# Residue Swaps in a Minibinder for an Archaeal Roadblock/LC7 Protein

The target was the Roadblock/LC7 domain-containing protein from a Euryarchaeota archaeon.

Target sequence: MTETKGEALRNALKKVTAVHGVVGAAIVARNGLLIASELPKDVDERRLGAMTATMMGAVETAGMTLNKGSVRRVIAEVEHSTIVATGAGQKAIMVCTADNGVNLGMLMLEMEDQSAQVRAILEG

Starting minibinder sequence, 64 residues: HKTREELLDEIFDLQEQIVKFAEETGKESSEYYGKVLMIIPKAFKTNDLEKIEGYIEQLKGFLQ

The predicted pose of the binder on its target:
């Protein structure tokens, strides 16, 4: 095998980070462990992994409590960034951070494509 | 005499151990992992080493 799963996952992340305004992206297991990352060096990757999984779990619980089903994606605007997270199969989450001026429509389309690719790599 | 950074590293090492343990013993579930993920963020929010050591002890409880 000439390309490892790790290389394939990082390539998927690079396509997300190529969207203008995206600062970094990662794939996180729903148990909070980091699977892969393309993040700035100053980002604490293990902390991001745990926090992303906690956030997605809380939103999933909220949807179930309201009888509105499973989370599709989370979009959070913080003071200096936009955070987008989406499921990548049953065991993983794709998360990215972007400048607040990012084209959110383009970002969401790319994340949909690459999260499907990530699902295929991890579950396939 | 451990530093805060060493204790936080131990937190993450325990997270990995807990995941392995859950998979090996059939305890993996969103409820089980949710309890673990409620503890880990607390360790990052404090500089009190005794509190972090307490969170480490709580996490070790998941290995039983």
């Amino acid at each position: 095998m000439t390309e490892t799963k790790g290389e394939a996952l990082r390539n998927a992340l690079k396509k997300v980070t190529a969207v203008h305004g995206v600062v970094g992206a990662a794939i996180v297991a729903r148990n909070g462990l980091l699977i892969a990352s393309e993040l700035p060096k100053d980002v604490d990757e293990r902390r991001l992994g745990a926090m992303t999984a906690t956030m997605m779990g809380a939103v999933e619980t909220a949807g179930m409590t309201l009888n509105k089903g499973s989370v599709r994606r989370v979009i959070a605007e913080v003071e200096h960034s936009t955070i987008v997270a989406t499921g990548a199969g049953q065991k993983a989450i794709m998360v990215c951070t972007a400048d607040n001026g990012v084209n959110l429509g383009m970002l969401m389309l790319e994340m949909e494509d690459q999260s499907a690719q990530v699902r295929a790599i991890l579950e396939g | 005499h451990k530093t805060r950074e060493e204790l936080l590293d131990e937190i993450f090492d325990l997270q990995e151990q807990i995941v392995k343990f859950a998979e090996e013993t059939g305890k993996e579930s969103s409820e089980y992992y949710g309890k673990v993920l409620m503890i880990i963020p607390k360790a990052f929010k404090t500089n009190d080493l005794e509190k972090i050591e307490g969170y480490i002890e709580q996490l070790k409880g998941f290995l039983q």

All structures and binding outcomes reported here were computed, and none was measured in a laboratory.

## 1. F12W with I40D

The first mutant carried two swaps in the starting sequence. F12W, in the binder's first helix, exchanged one aromatic side chain for a larger one. I40D, in the second helix, replaced a greasy side chain with an acidic one. No reliable model of the parent sequence on the target was available, so the contacts of F12 and I40 were unknown.

Once F12W and I40D were introduced, the predicted interaction between binder and target weakened. The mutant had no dependable pose either. The added bulk or the buried-type residue turned acidic may have been at fault, but the pair could not be separated. The starting sequence remained the parent.

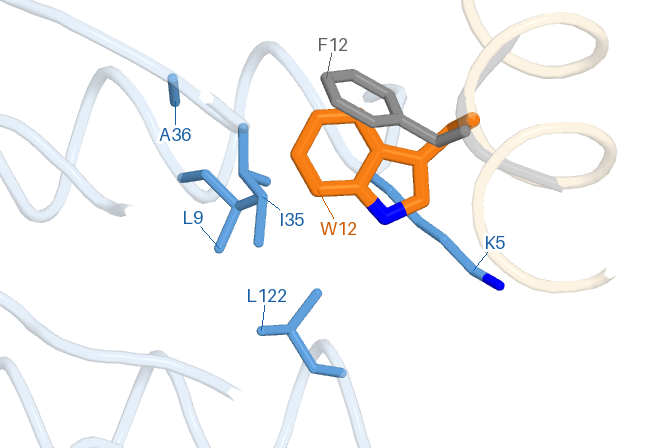
Close-up of F12W, the old binder laid onto the new pose, with the old side chain in gray, the new one in orange and target residues K5, L9, I35, A36 and L122 in blue. Throughout, dashed lines are the polar contacts of just the one model drawn; the discussion ignores those that don't recur across predictions.

## 2. Q15N

Q15 sits one helical turn beyond F12 in the binder's first helix. Q15N kept the amide group but shortened the side chain by one carbon. What Q15 touched in the parent sequence was not reliably modelled.

With Q15N in place, the binder's affinity for the target was predicted to fall. The new contacts were equally uncertain. Since the chemistry of the end group was unchanged, the lost length is the likeliest cause. The parent sequence stayed as it was.

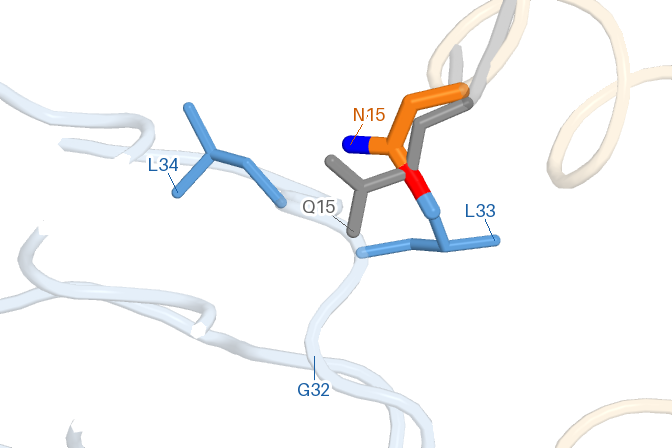
Close-up of Q15N, the old binder laid onto the new pose, with target residues G32, L33 and L34.

## 3. D9K

D9 lies earlier in the binder's first helix. D9K reversed its charge, putting a long basic side chain where a short acidic one had been. The parent sequence again offered no trustworthy contacts for this residue.

The binder bearing D9K was predicted to stick to the target about as well as the parent sequence. The mutant's pose was also unclear. That such a drastic swap changed so little suggests that D9 contributed little to binding. With no gain, D9 was kept.

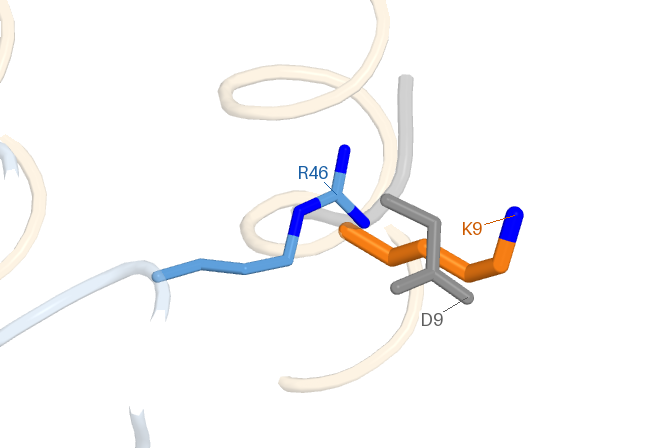
Close-up of D9K, with target residue R46.

## 4. F12E

This mutant returned to position 12 of the binder, now with a single swap. F12E removed the aromatic ring and introduced a flexible, negatively charged side chain. The surroundings of F12 were still not resolved in the parent sequence.

Given F12E, the binder was predicted to bind the target worse. No firm contacts could be assigned to E12. The simplest inference is that position 12 needed a greasy aromatic side chain, which a charged one cannot imitate. F12 was retained.

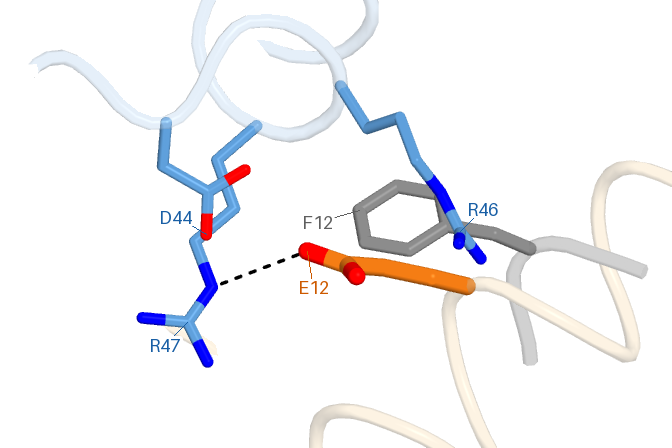
Close-up of F12E, with target residues D44, R46 and R47.

## 5. L37K

L37 belongs to the binder's second helix. L37K replaced its compact, water-avoiding side chain with a long, positively charged one. The parent sequence gave no dependable picture of what L37 met on the target.

Once L37K was introduced, the predicted interaction between binder and target weakened. The mutant's contacts were no clearer. A charged group probably suited this position less than a greasy one, although the missing pose left that untested. The parent sequence kept L37.

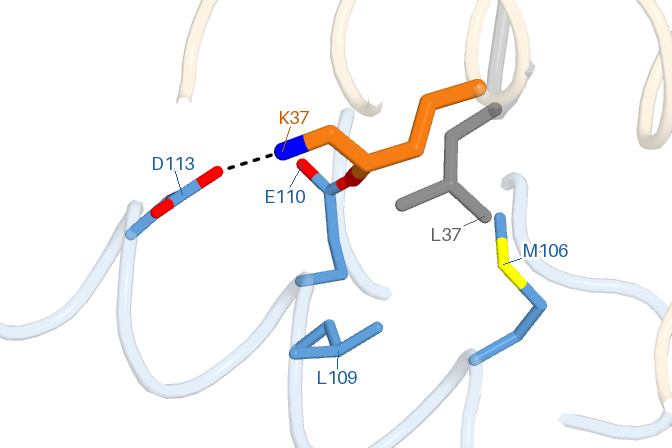
Close-up of L37K, the old binder laid onto the new pose, with target residues M106, L109, E110 and D113.

## 6. E16K

E16 follows Q15 in the binder's first helix. E16K reversed the charge at a nearly constant side-chain size. As before, the contacts of E16 in the parent sequence were not established.

With E16K in place, the binder's affinity for the target was predicted to fall. K16 had no reliable contacts. Because charge was the main thing altered, a preference for a negative group at position 16 is a reasonable inference. The swap was not carried forward.

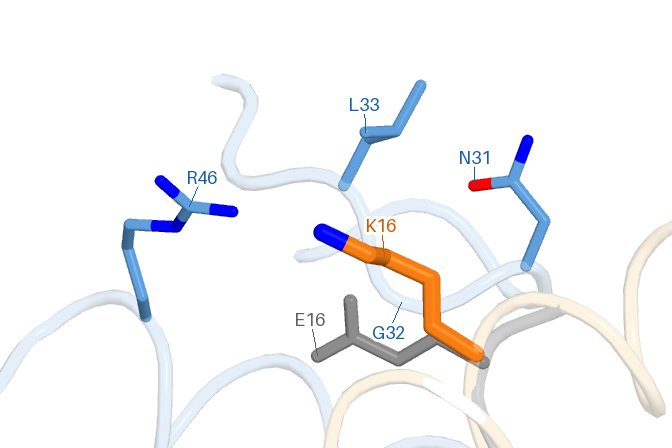
Close-up of E16K, the old binder laid onto the new pose, with target residues N31, G32, L33 and R46.

## 7. Q15S with P41L

This mutant combined swaps in two helices of the binder. Q15S cut the side chain at position 15 down to a small hydroxyl group. P41L, in the second helix, replaced a rigid proline with a larger, flexible greasy residue. Neither Q15 nor P41 had known contacts in the parent sequence.

The binder bearing Q15S and P41L was predicted to stick to the target worse than the parent sequence. Its pose was also unresolved. The shortened side chain at position 15 may have cost binding, as Q15N seemed to, but the effect of P41L cannot be judged from this pair. Both original residues stayed.

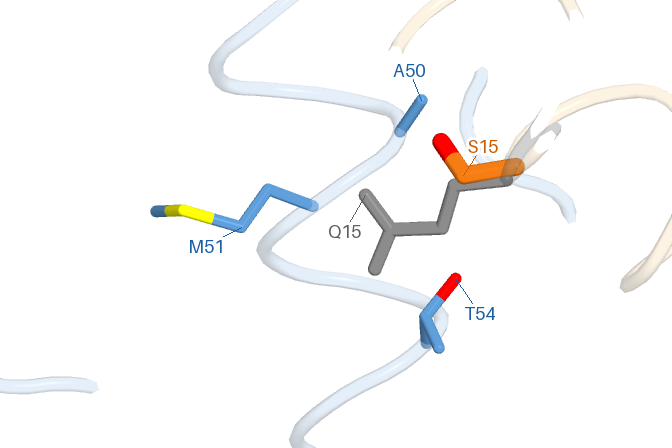
Close-up of Q15S, the old binder laid onto the new pose, with target residues A50, M51 and T54.

## 8. F12Y

F12Y was the gentlest swap yet at position 12 of the binder: the ring stayed, and a single hydroxyl group was added. The contacts of F12 in the parent sequence remained unknown.

Given F12Y, the binder was predicted to bind the target worse. Y12 had no well-defined contacts. Taken with F12E, and with the less clear-cut F12W pair, this suggests a site tuned to a plain phenylalanine ring, where added polarity is unwelcome. F12 was kept.

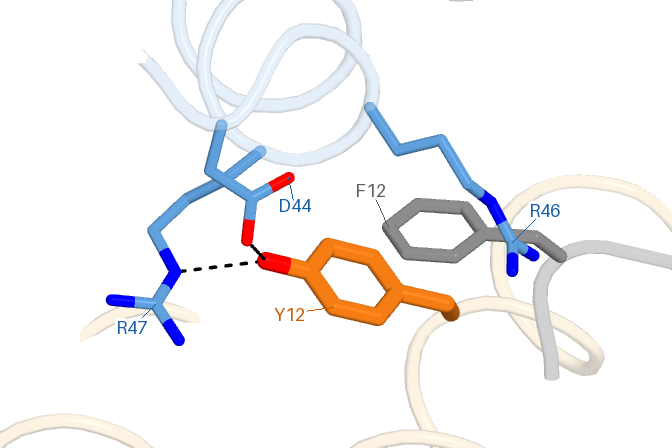
Close-up of F12Y, with target residues D44, R46 and R47.

## 9. P41F

P41F placed a large aromatic side chain at position 41 of the binder's second helix, in place of proline. The parent sequence was still the starting one, with no dependable contacts for P41.

Once P41F was introduced, the predicted interaction between binder and target strengthened greatly. The model also became trustworthy for the first time, with F41 lying against the target's M51 and T54. A broad, greasy ring probably gave M51 a better partner than proline could. P41F was carried forward into a new parent sequence.

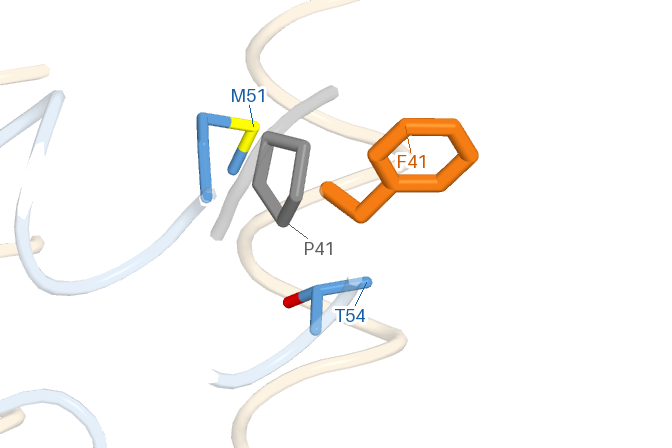
Close-up of P41F, with target residues M51 and T54.

## 10. F12Y with Y33F

This mutant, built on the parent sequence with F41, added a hydroxyl at position 12 and removed one at position 33. The contacts could now be read. F12 made a hydrogen bond to the target's R46 through its backbone, while its ring lay on R46 and R47. Y33, in the binder's second helix, rested against the target's N31.

With F12Y and Y33F in place, the binder's affinity for the target was predicted to fall sharply. The dependable pose disappeared, so no new contacts can be described. F12Y had also scored poorly alone in the earlier parent, but Y33F was not isolated and may have contributed. Neither swap was kept.

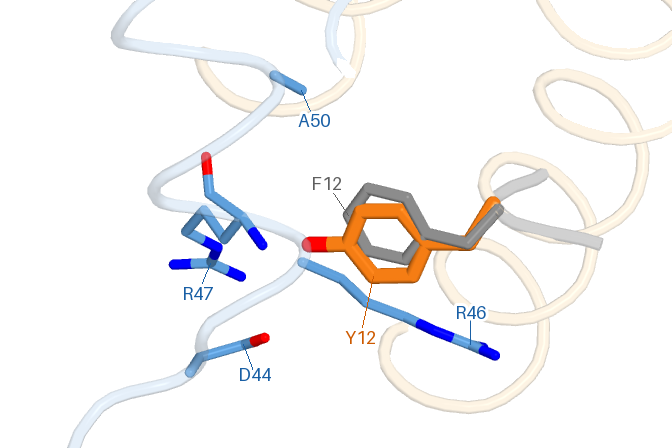
Close-up of F12Y, with target residues D44, R46, R47 and A50.

## 11. K20R with F44L

K20R, in the binder's first helix, exchanged one basic side chain for another. F44L, in the second, replaced an aromatic side chain with a smaller greasy one. In the parent sequence K20 had no lasting contact with the target, whereas F44 lay over R47 and M51.

The binder bearing K20R and F44L was predicted to stick to the target better than the parent sequence. R20 still made no lasting contact, and L44 met the same R47 and M51. The contacts therefore do not explain the gain, nor which swap produced it. Both were carried forward.

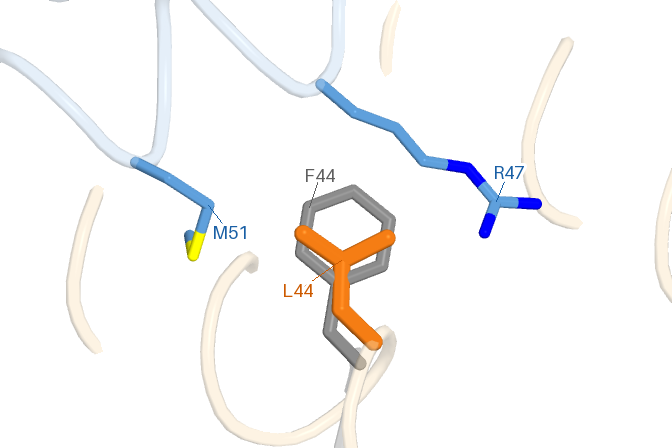
Close-up of F44L, with target residues R47 and M51.

## 12. D13T

D13, in the binder's first helix, formed a salt bridge with the target's R46. D13T exchanged its acidic group for a neutral hydroxyl-bearing one. The parent sequence now contained R20, F41 and L44.

Given D13T, the binder was predicted to bind the target worse. T13 had no lasting contact. The binder's D9 picked up a salt bridge with R46, but E16 lost its own. The net loss of negative charge around R46 probably explains the decline. D13 was retained.

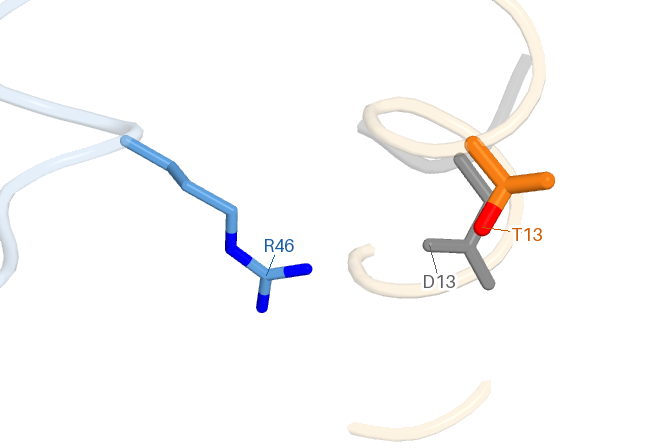
Close-up of D13T, with target residue R46.

## 13. V19Q with L44Y

V19Q put a polar side chain in place of a small greasy one in the binder's first helix. L44Y put a large hydroxyl-bearing ring at position 44 in the second. In the parent sequence V19 touched the target's N31 and L33, and L44 touched R47 and M51.

Once V19Q and L44Y were introduced, the predicted interaction between binder and target weakened severely. No reliable pose survived. Polarity added beside L33 and M51 is a plausible cause, but the two swaps cannot be told apart. V19 and L44 both stayed.

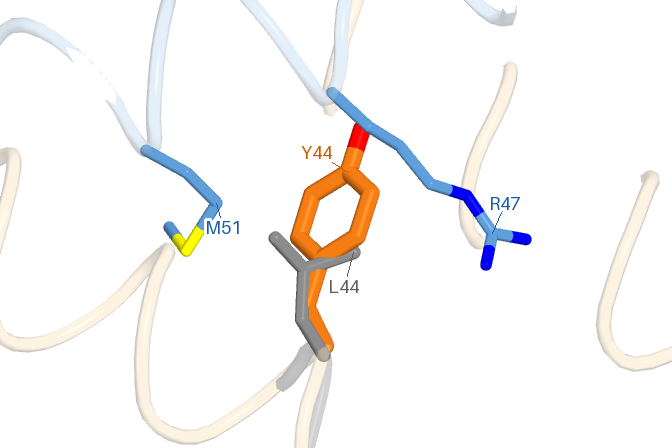
Close-up of L44Y, the variant laid onto the earlier design's pose, with target residues R47 and M51.

## 14. E16W

E16 of the binder formed a salt bridge with the target's R46 in the parent sequence. E16W replaced this acidic side chain with a bulky, uncharged aromatic one.

With E16W in place, the binder's affinity for the target was predicted to fall steeply. The pose was no longer dependable, leaving W16 without assignable contacts. Tryptophan cannot form a salt bridge with R46, and the loss of that charge pairing fits the earlier decline with E16K. E16 was kept.

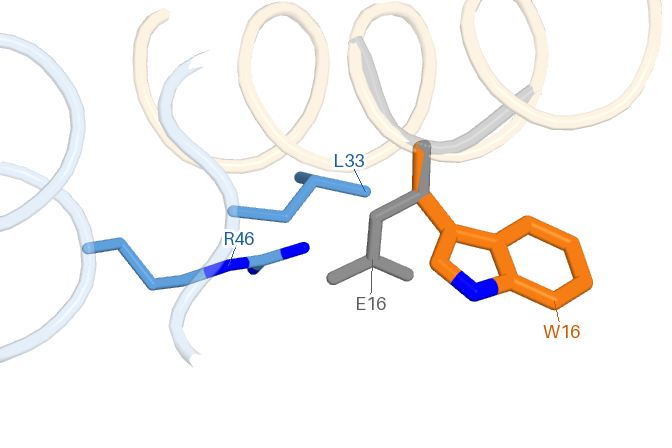
Close-up of E16W, the variant laid onto the earlier design's pose, with target residues L33 and R46.

## 15. Q15G

In the parent sequence, the side chain of the binder's Q15 hydrogen-bonded to the backbone of the target's N31 and lay against L33. Q15G removed that side chain altogether.

The binder bearing Q15G was predicted to stick to the target far worse than the parent sequence. Its pose became unreliable. Glycine has no side chain with which to make either contact, which probably accounts for much of the loss. Q15 remained.

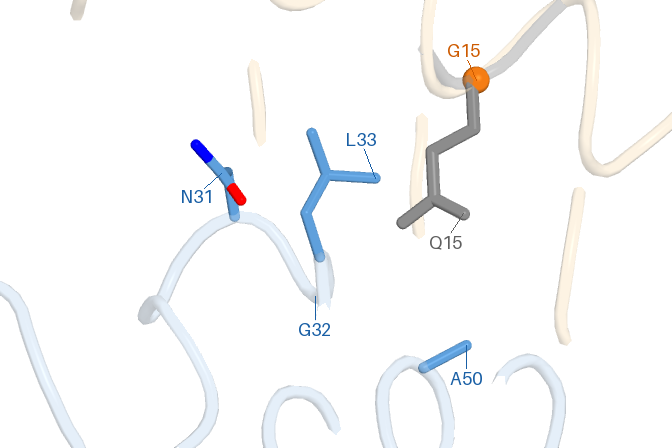
Close-up of Q15G, the variant laid onto the earlier design's pose, with target residues N31, G32, L33 and A50.

## 16. Q15H

The same position was then given a ring. Q15H replaced the flexible amide side chain, with its hydrogen bond to the N31 backbone and its contact with L33, by histidine's imidazole, which can also hydrogen-bond.

Given Q15H, the binder was predicted to bind the target better. H15 kept the hydrogen bond to the N31 backbone and the contact with L33, and it also reached the target's G32. Elsewhere, the binder's F41 gained contact with T54. The flat ring probably covered more of the loop without giving up the polar link. Q15H was carried forward.

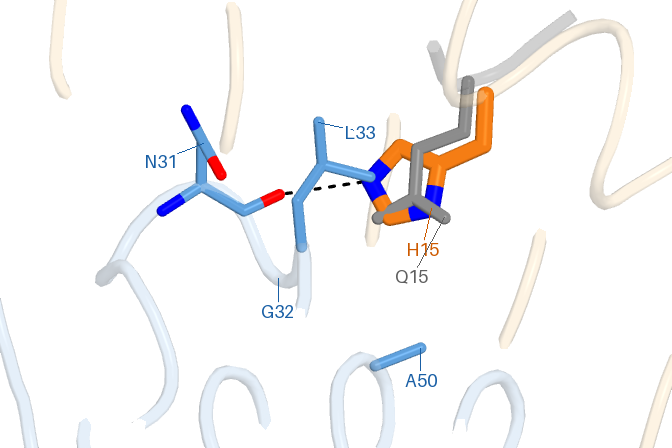
Close-up of Q15H, with target residues N31, G32, L33 and A50.

## The best design

The best predicted design combined Q15H, K20R, P41F and F44L, and was expected to bind far better than the starting sequence.

Final minibinder sequence: HKTREELLDEIFDLHEQIVRFAEETGKESSEYYGKVLMIIFKALKTNDLEKIEGYIEQLKGFLQ

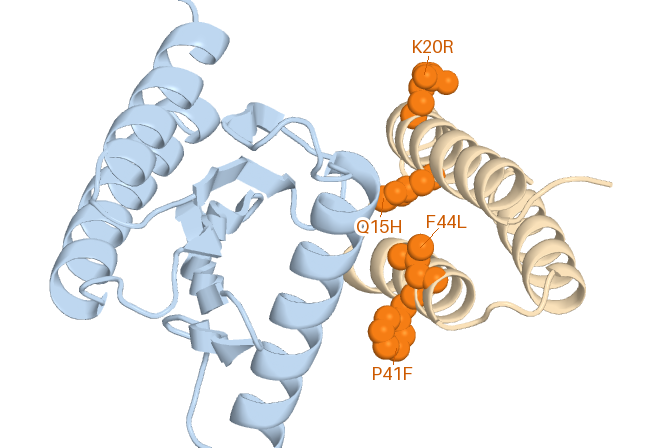
The whole final complex, with the target in pale blue, the binder in pale orange and the side chains that differ from the start as orange spheres.

## What this target wants from a binder

The predictions favor two binder helices set against the target's loop at N31 to L33 and its helical surface from R46 to T54.

Around R46, they favor acidic side chains. D13 and E16 both formed salt bridges there, and every swap tried at either position was predicted to hurt. Basic residues are best avoided nearby; the binder's R4 still sits close to R47, a like-charge pairing that was never tested. Position 12 favors plain phenylalanine over glutamate or tyrosine, and probably over tryptophan, which was tried only alongside I40D.

At the loop, position 15 favors a side chain long enough to hydrogen-bond to the N31 backbone while covering L33. Histidine did this best, glutamine less well, and asparagine and glycine fared worse; serine also did poorly, though paired with P41L. V19 touches N31 and L33, and a greasy residue seems suitable there, but V19Q was tested only with L44Y. Y33 touches N31, and its own value remains unsettled.

On the helical surface, the predictions favor greasy side chains. F41 against M51 and T54 accompanied the largest gain. L37 meets N31, A50 and A53, and lysine in its place was unfavorable. Leucine at 44 suits R47 and M51, although its advantage over phenylalanine was never separated from K20R, nor the harm of tyrosine from V19Q.